A helix-borne tyrosine, next to a lysine, marks the binding site on the SUEL-type lectin domain of Arabidopsis thaliana beta-galactosidase 13. The binder is an antibody Fv. All structures and outcomes are computed predictions, not laboratory measurements.

Target: DDVHLTANLKCSGTKKISAVEFASFGNPNGTCGNFTLGSCNAPVSKKVVEKYCLGKAECVIPVNKSTFEQDKKDSCPKVEKKLAVQVKCG

Starting design: VH: QVQLVQSGAEVKKPGASVKVSCKASGYTFKYYFLHWVRQAPGQGLEWMGRIYNPNGDTKYAPRLQDRVTMTRDTSTSTVYMELSSLRSEDTAVYYCAREKSLLAGLSYWGQGTTVTVSS VL: DVVMTQSPLSLPVTLGQPASISCKSSQSLWLYEDFYLLNWFQQRPGQSPRRLIYEASNRASGVPDRFSGSGSGTDFTLKISRVEAEDVGVYYCMQNLQEPYTFGQGTRLEIK

Binder residues carry VH or VL and are numbered sequentially along each chain; unprefixed residues belong to the target. Each candidate is compared with the parent, the best design so far.

## Candidate 1

VH Y31F with VL F35L is a probable wash for predicted binding. VH Phe31 keeps Thr6 and trades Val3 for His4, while VL Leu35 gives up the ring's packing against Gln70 and Lys73. Neither change is kept.

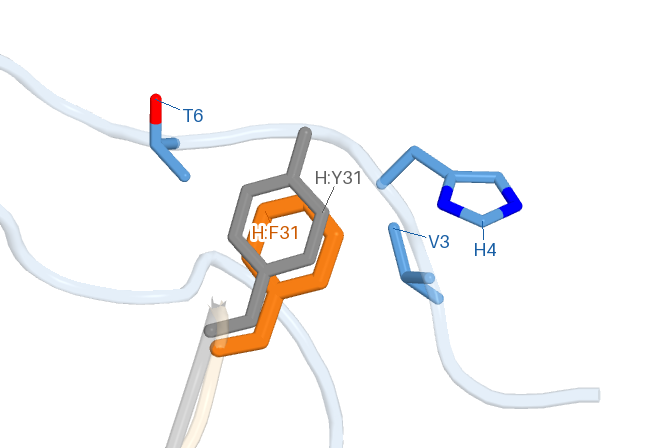
VH Y31F (old side chain gray, new orange) is shown with target Val3, His4 and Thr6 (blue). Here and below, any dashes link polar atoms that lie close in one sampled model; only those that persist from model to model count as bonds in the text.

## Candidate 2

The VH N55I, VH D57Y variant is predicted to bind about the same and is set aside. Both new side chains rest against Val60, and VH Tyr57 replaces a Lys56 salt bridge with a hydrogen bond to the Glu58 backbone. The pose shifts, and the added packing may offset the lost charge pair.

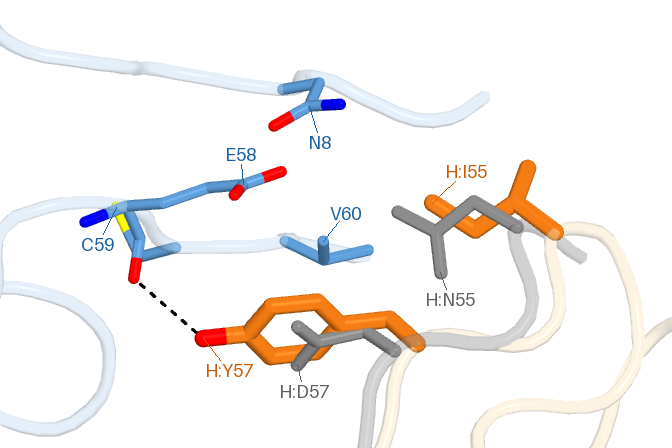
VH D57Y and N55I appear with target Glu58 and Val60, the old binder overlaid on the new pose.

## Candidate 3

VH Y52L with VL L37E is a predicted loss for binding. VH Leu52 still meets target Tyr52 but loses both packing and a backbone hydrogen bond at Val60, which may explain the shifted pose. VL Glu37 only grazes Gln70.

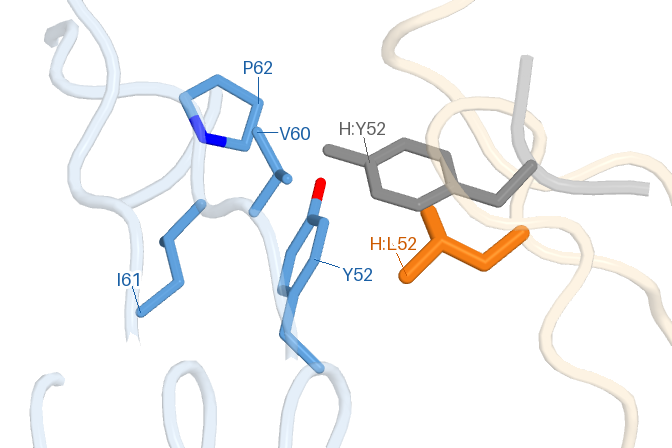
VH Y52L is shown with target Tyr52 and Val60.

## Candidate 4

VH N55D with VH L102F amounts to a modelled upgrade to binding. VH Asp55 forms a salt bridge with Lys56, where asparagine only brushed Val60. VH Phe102 lies against Val48 and Lys51 rather than Lys51 and Tyr52, and VH Glu99 gains a salt bridge to Lys51. Acids and a broad ring plausibly suit these lysines, with their charged tips and nonpolar stems. Both changes enter the parent.

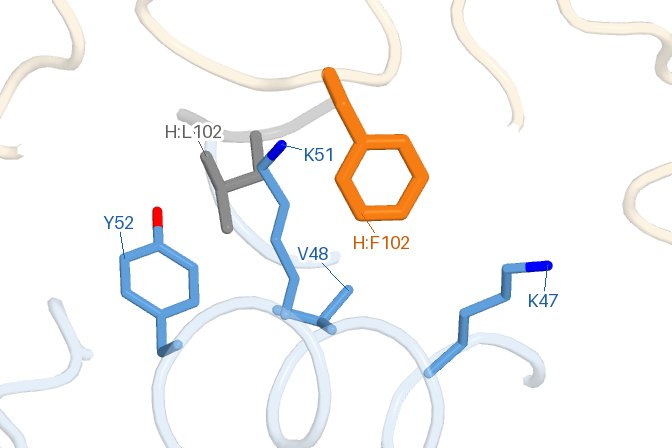
VH L102F is shown with target Val48, Lys51 and Tyr52.

## Candidate 5

The VH D57Q, VL L97F variant shows far poorer predicted binding. VH Gln57 still touches Lys56 and VL Phe97 gains contact with Lys47, but VH Arg50 now sits near Lys51 and Lys56. Removing the acid may leave these positive charges repelling one another.

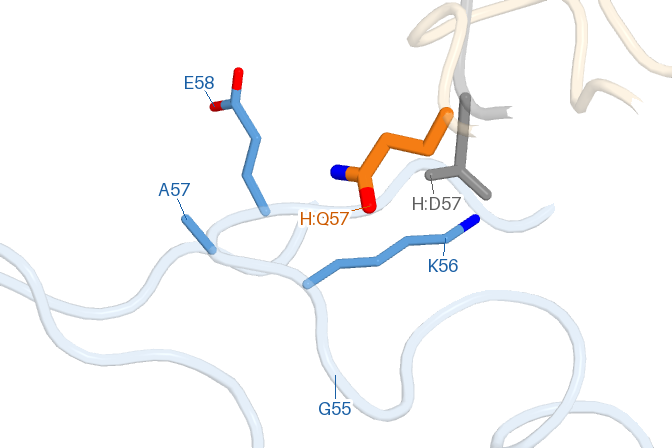
VH D57Q is shown with target Lys56 and Glu58.

## Candidate 6

VH Y52V with VL L31Y is a severe predicted impairment. In the parent, VH Tyr52 engages target Tyr52 and the Val60 backbone, while VL Leu31 covers Val44 and Lys47. The variant cannot be placed reliably, so its contacts offer no explanation.

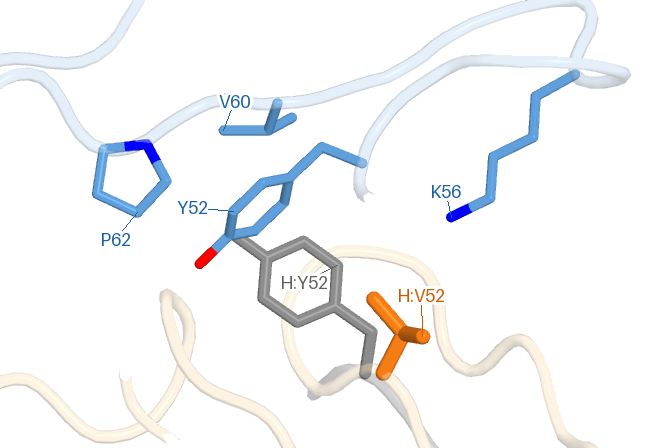
VH Y52V is shown with target Tyr52 and Val60.

## Candidate 7

The VH Y52F, VH S101T variant is expected to bind worse. VH Phe52 stays against target Tyr52 but, lacking a hydroxyl, loses the Val60 backbone hydrogen bond. VH Thr101 exchanges a Ser66 backbone bond for contacts with Thr67 and Gln70. All three replacements of VH Tyr52 accompany losses, suggesting that its hydroxyl matters, although none is tested alone.

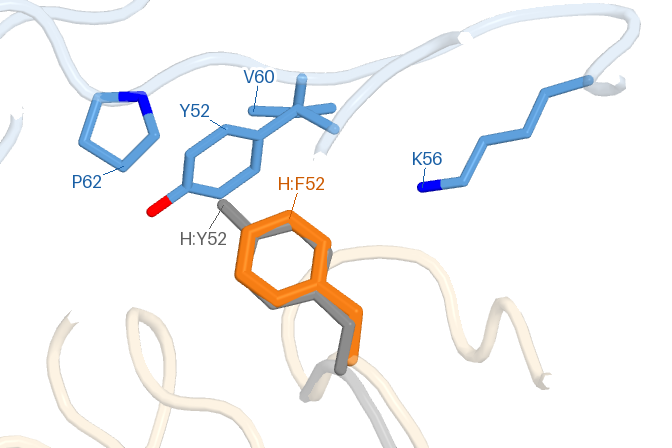
VH Y52F is shown with target Tyr52 and Val60.

## Candidate 8

VH Y31F with VH N53P is a slight predicted gain for binding. VH Phe31 adds Val60 to its Val3 and Thr6 contacts, a largely nonpolar patch suited to a plain ring. VH Pro53, like the asparagine, makes no lasting contact but may stiffen CDR-H2. Both are carried forward.

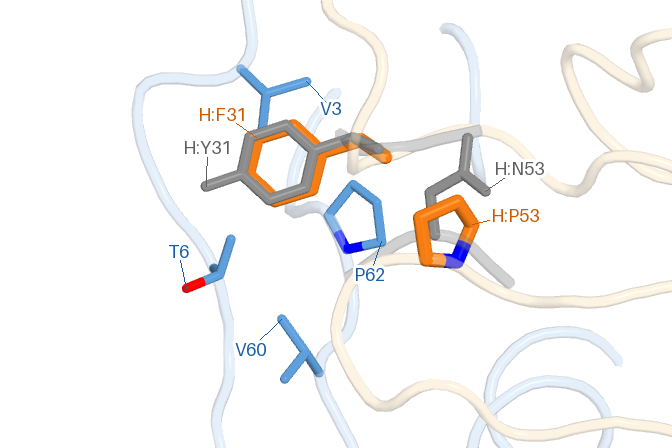
VH Y31F and N53P are shown with target Val3, Thr6 and Val60.

## Candidate 9

VH K100I with VL W30L counts as neutral for modelled binding. VH position 100 skims Asp1 instead of Ser66, and VL position 30 holds no stable contact either way. Both appear peripheral, and the parent stands.

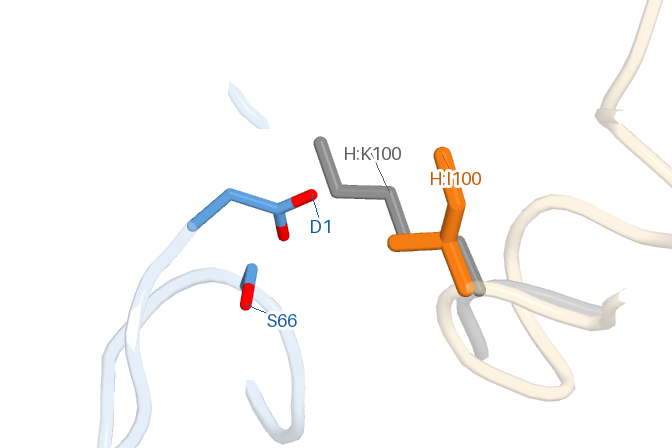
VH K100I is shown with target Asp1 and Ser66.

## Candidate 10

The VH K100L, VH L103F variant shows essentially unchanged predicted binding and is not retained. VH Leu100 has no regular partner, while VH Phe103 adds Val44, Phe68 and Gln70 to its Glu69 contact. Neighbouring VH Phe102 loses Val48, so the larger ring may merely redistribute packing.

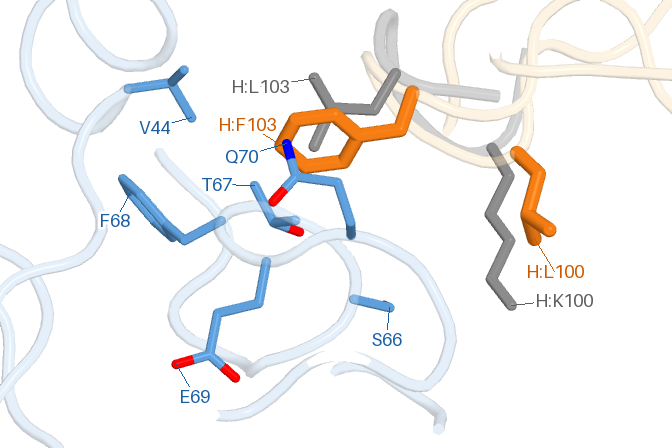
VH L103F and K100L are shown with target Val44, Ser66, Phe68, Glu69 and Gln70.

## Candidate 11

VL F35H with VL Y54H is a probable impairment to modelled binding. VL His35 swaps packing against Gln70 and Lys73 for a hydrogen bond to Lys72, while VL His54 preserves the Asp71 contacts. Lost packing may contribute, although candidate 1 tolerates a similar loss.

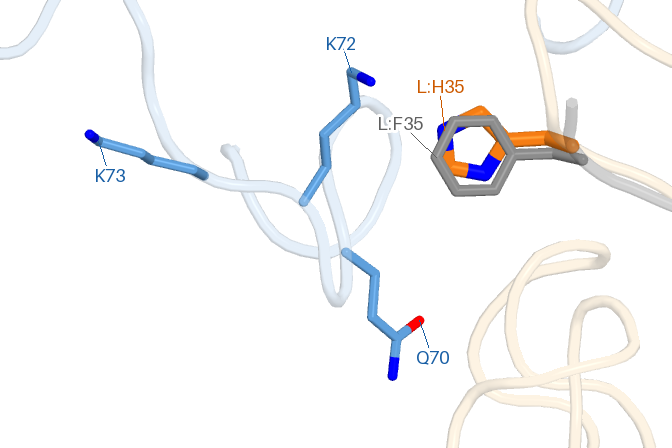
VL F35H is shown with target Gln70, Lys72 and Lys73.

## Candidate 12

The VH F33D, VH L103K variant is predicted to bind far worse. In the parent, VH Phe33 covers Lys51 and Tyr52, and VH Leu103 meets Glu69. No dependable pose emerges, but burying charges in place of these nonpolar side chains is plausibly costly, even near opposite charges.

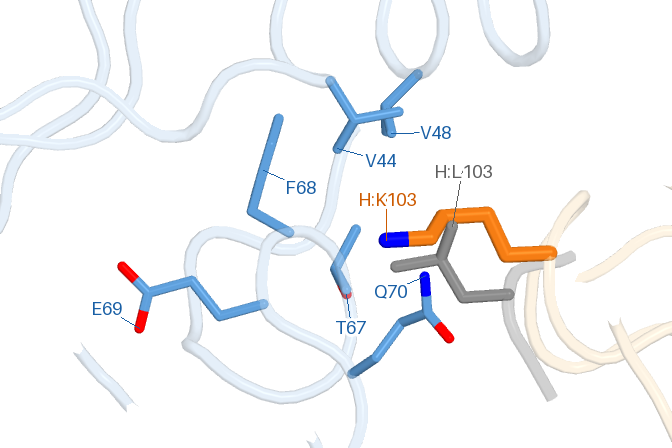
VH L103K is shown with target Val44, Val48 and Glu69.

## Candidate 13

VL F35T with VL Y54R is a computed loss for binding. VL Thr35 leaves Gln70 and Lys73 to bond with Lys72. VL Arg54 replaces tyrosine's packing and hydrogen bond at Asp71 with a salt bridge and a Gln70 backbone bond. The pose shifts and VH Asp57 loses its Lys56 bridge, perhaps outweighing the new bonds.

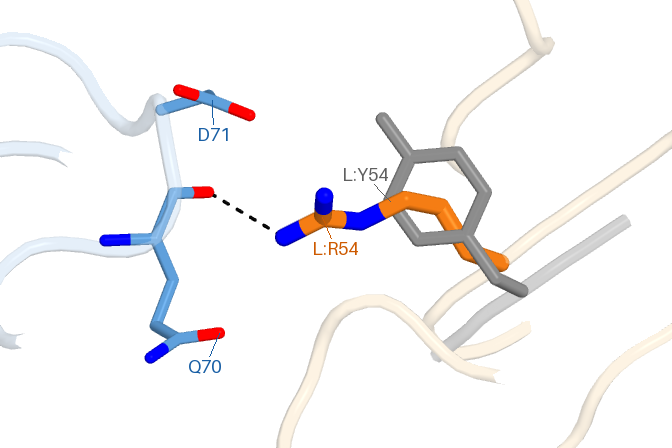
VL Y54R is shown with target Gln70 and Asp71.

## Candidate 14

VL L31E with VL E99T amounts to a large downgrade to predicted binding. VL Glu31 gains a Lys47 salt bridge but gives up Val44 packing and a backbone hydrogen bond with Lys47. VL Thr99 removes an acid near Lys51. The new charge pair seems a poor substitute for these interactions.

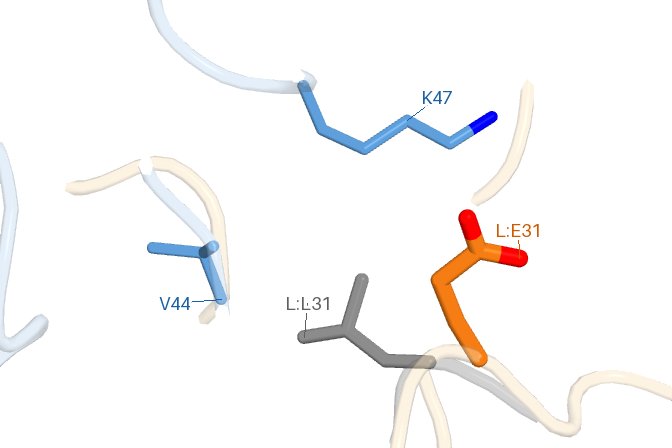
VL L31E is shown with target Val44 and Lys47.

## Candidate 15

The VL Y32L, VL E99W variant shows poorer modelled binding. VL Leu32 retains Pro43 and Val44 but loses tyrosine's packing and hydrogen bond at Gln70. VL Trp99 presses against Lys51, while VH salt bridges to Lys51 and Lys56 disappear. These polar losses may outweigh the added packing.

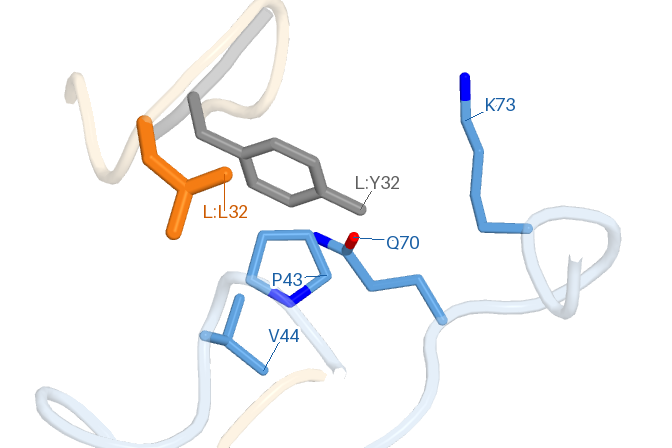
VL Y32L is shown with target Pro43, Val44 and Gln70.

## Candidate 16

VH P54A with VH K100I is a probable improvement in predicted binding, and both are kept. VH Ala54 loses proline's Val60 contact, and VH Ile100 only grazes Tyr52 and Ser66, so the contacts do not explain the gain. VH K100I also occurs in neutral candidate 9, but with a different partner, so neither change can be credited alone.

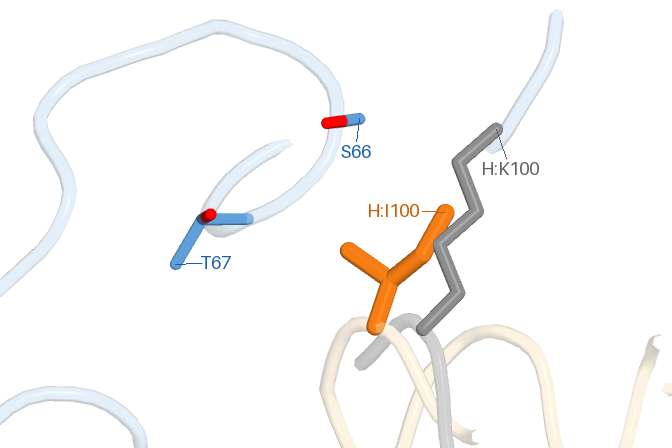
VH K100I is shown with target Ser66 and Thr67.

## Candidate 17

The VH Y27K, VH F31Q variant is expected to bind far worse. VH Lys27 makes fuller contact with Asp2, but VH Thr28 loses its hydrogen bonds there. VH Gln31 keeps Val3 and Pro62 while releasing Thr6 and Val60; a flexible amide probably covers this patch less well than a ring.

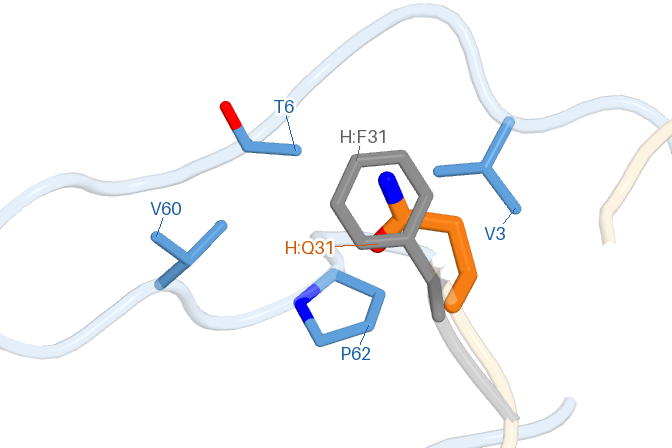
VH F31Q is shown with target Val3, Thr6, Val60 and Pro62.

## Candidate 18

VH F33W with VL F35Q makes little difference to predicted binding, and the parent stands. VH Trp33 preserves aromatic packing against Lys51 and Tyr52. VL Gln35 retains Lys73 and now hydrogen bonds to Gln70. Keeping the same partners may explain the tolerance.

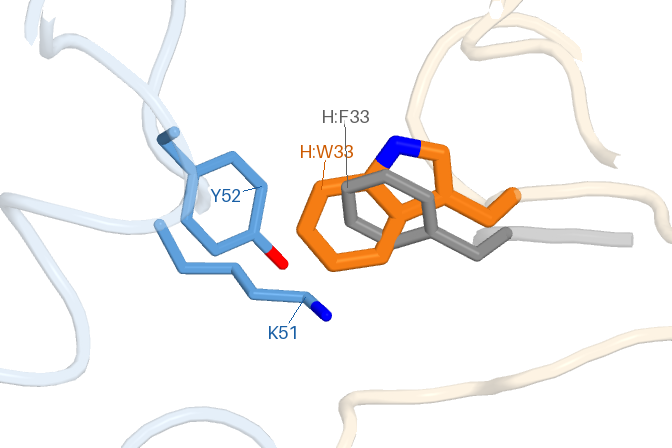
VH F33W is shown with target Lys51 and Tyr52.

## Final design and target preferences

Candidate 16 is the overall best, carrying VH Y31F, N53P, P54A, N55D, K100I and L102F. Its predicted binding is far better than the starting design's, with moderate confidence in the interface.

Final design: VH: QVQLVQSGAEVKKPGASVKVSCKASGYTFKFYFLHWVRQAPGQGLEWMGRIYPADGDTKYAPRLQDRVTMTRDTSTSTVYMELSSLRSEDTAVYYCAREISFLAGLSYWGQGTTVTVSS VL: DVVMTQSPLSLPVTLGQPASISCKSSQSLWLYEDFYLLNWFQQRPGQSPRRLIYEASNRASGVPDRFSGSGSGTDFTLKISRVEAEDVGVYYCMQNLQEPYTFGQGTRLEIK

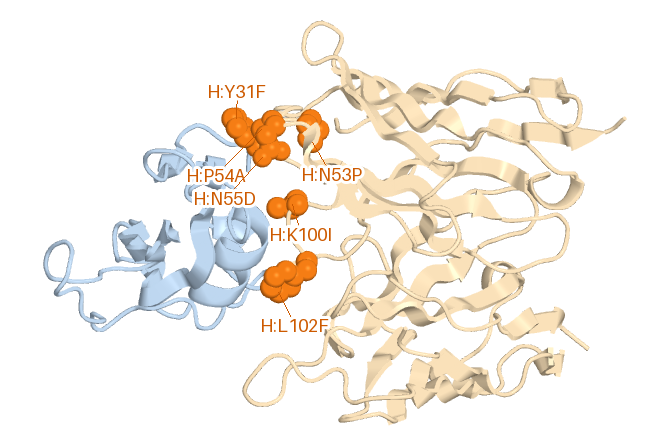
The final complex shows the target in pale blue, the binder in pale orange and changed side chains as orange spheres.

Because changes come in pairs, individual preferences are inferred. The predictions favor an aromatic core: VH Phe31 over Val3, Thr6, Val60 and Pro62; phenylalanine or tryptophan at VH 33 against Lys51 and Tyr52; VH Tyr52 bonded to the Val60 backbone; and VH Phe102 along Lys47, Val48 and Lys51. Around it, they favor acids at VH 55 and 57 for Lys56 and at VH 99 for Lys51, with VL Leu31 on Val44, VL Tyr32 reaching Gln70 and VL Tyr54 bonding to Asp71.

They disfavor replacing VH Tyr52, removing acids near the lysines without compensating contacts, and putting glutamine at VH 31 or charges at VH 33, VH 103 or VL 31. Where a new salt bridge costs existing packing, they prefer the packing.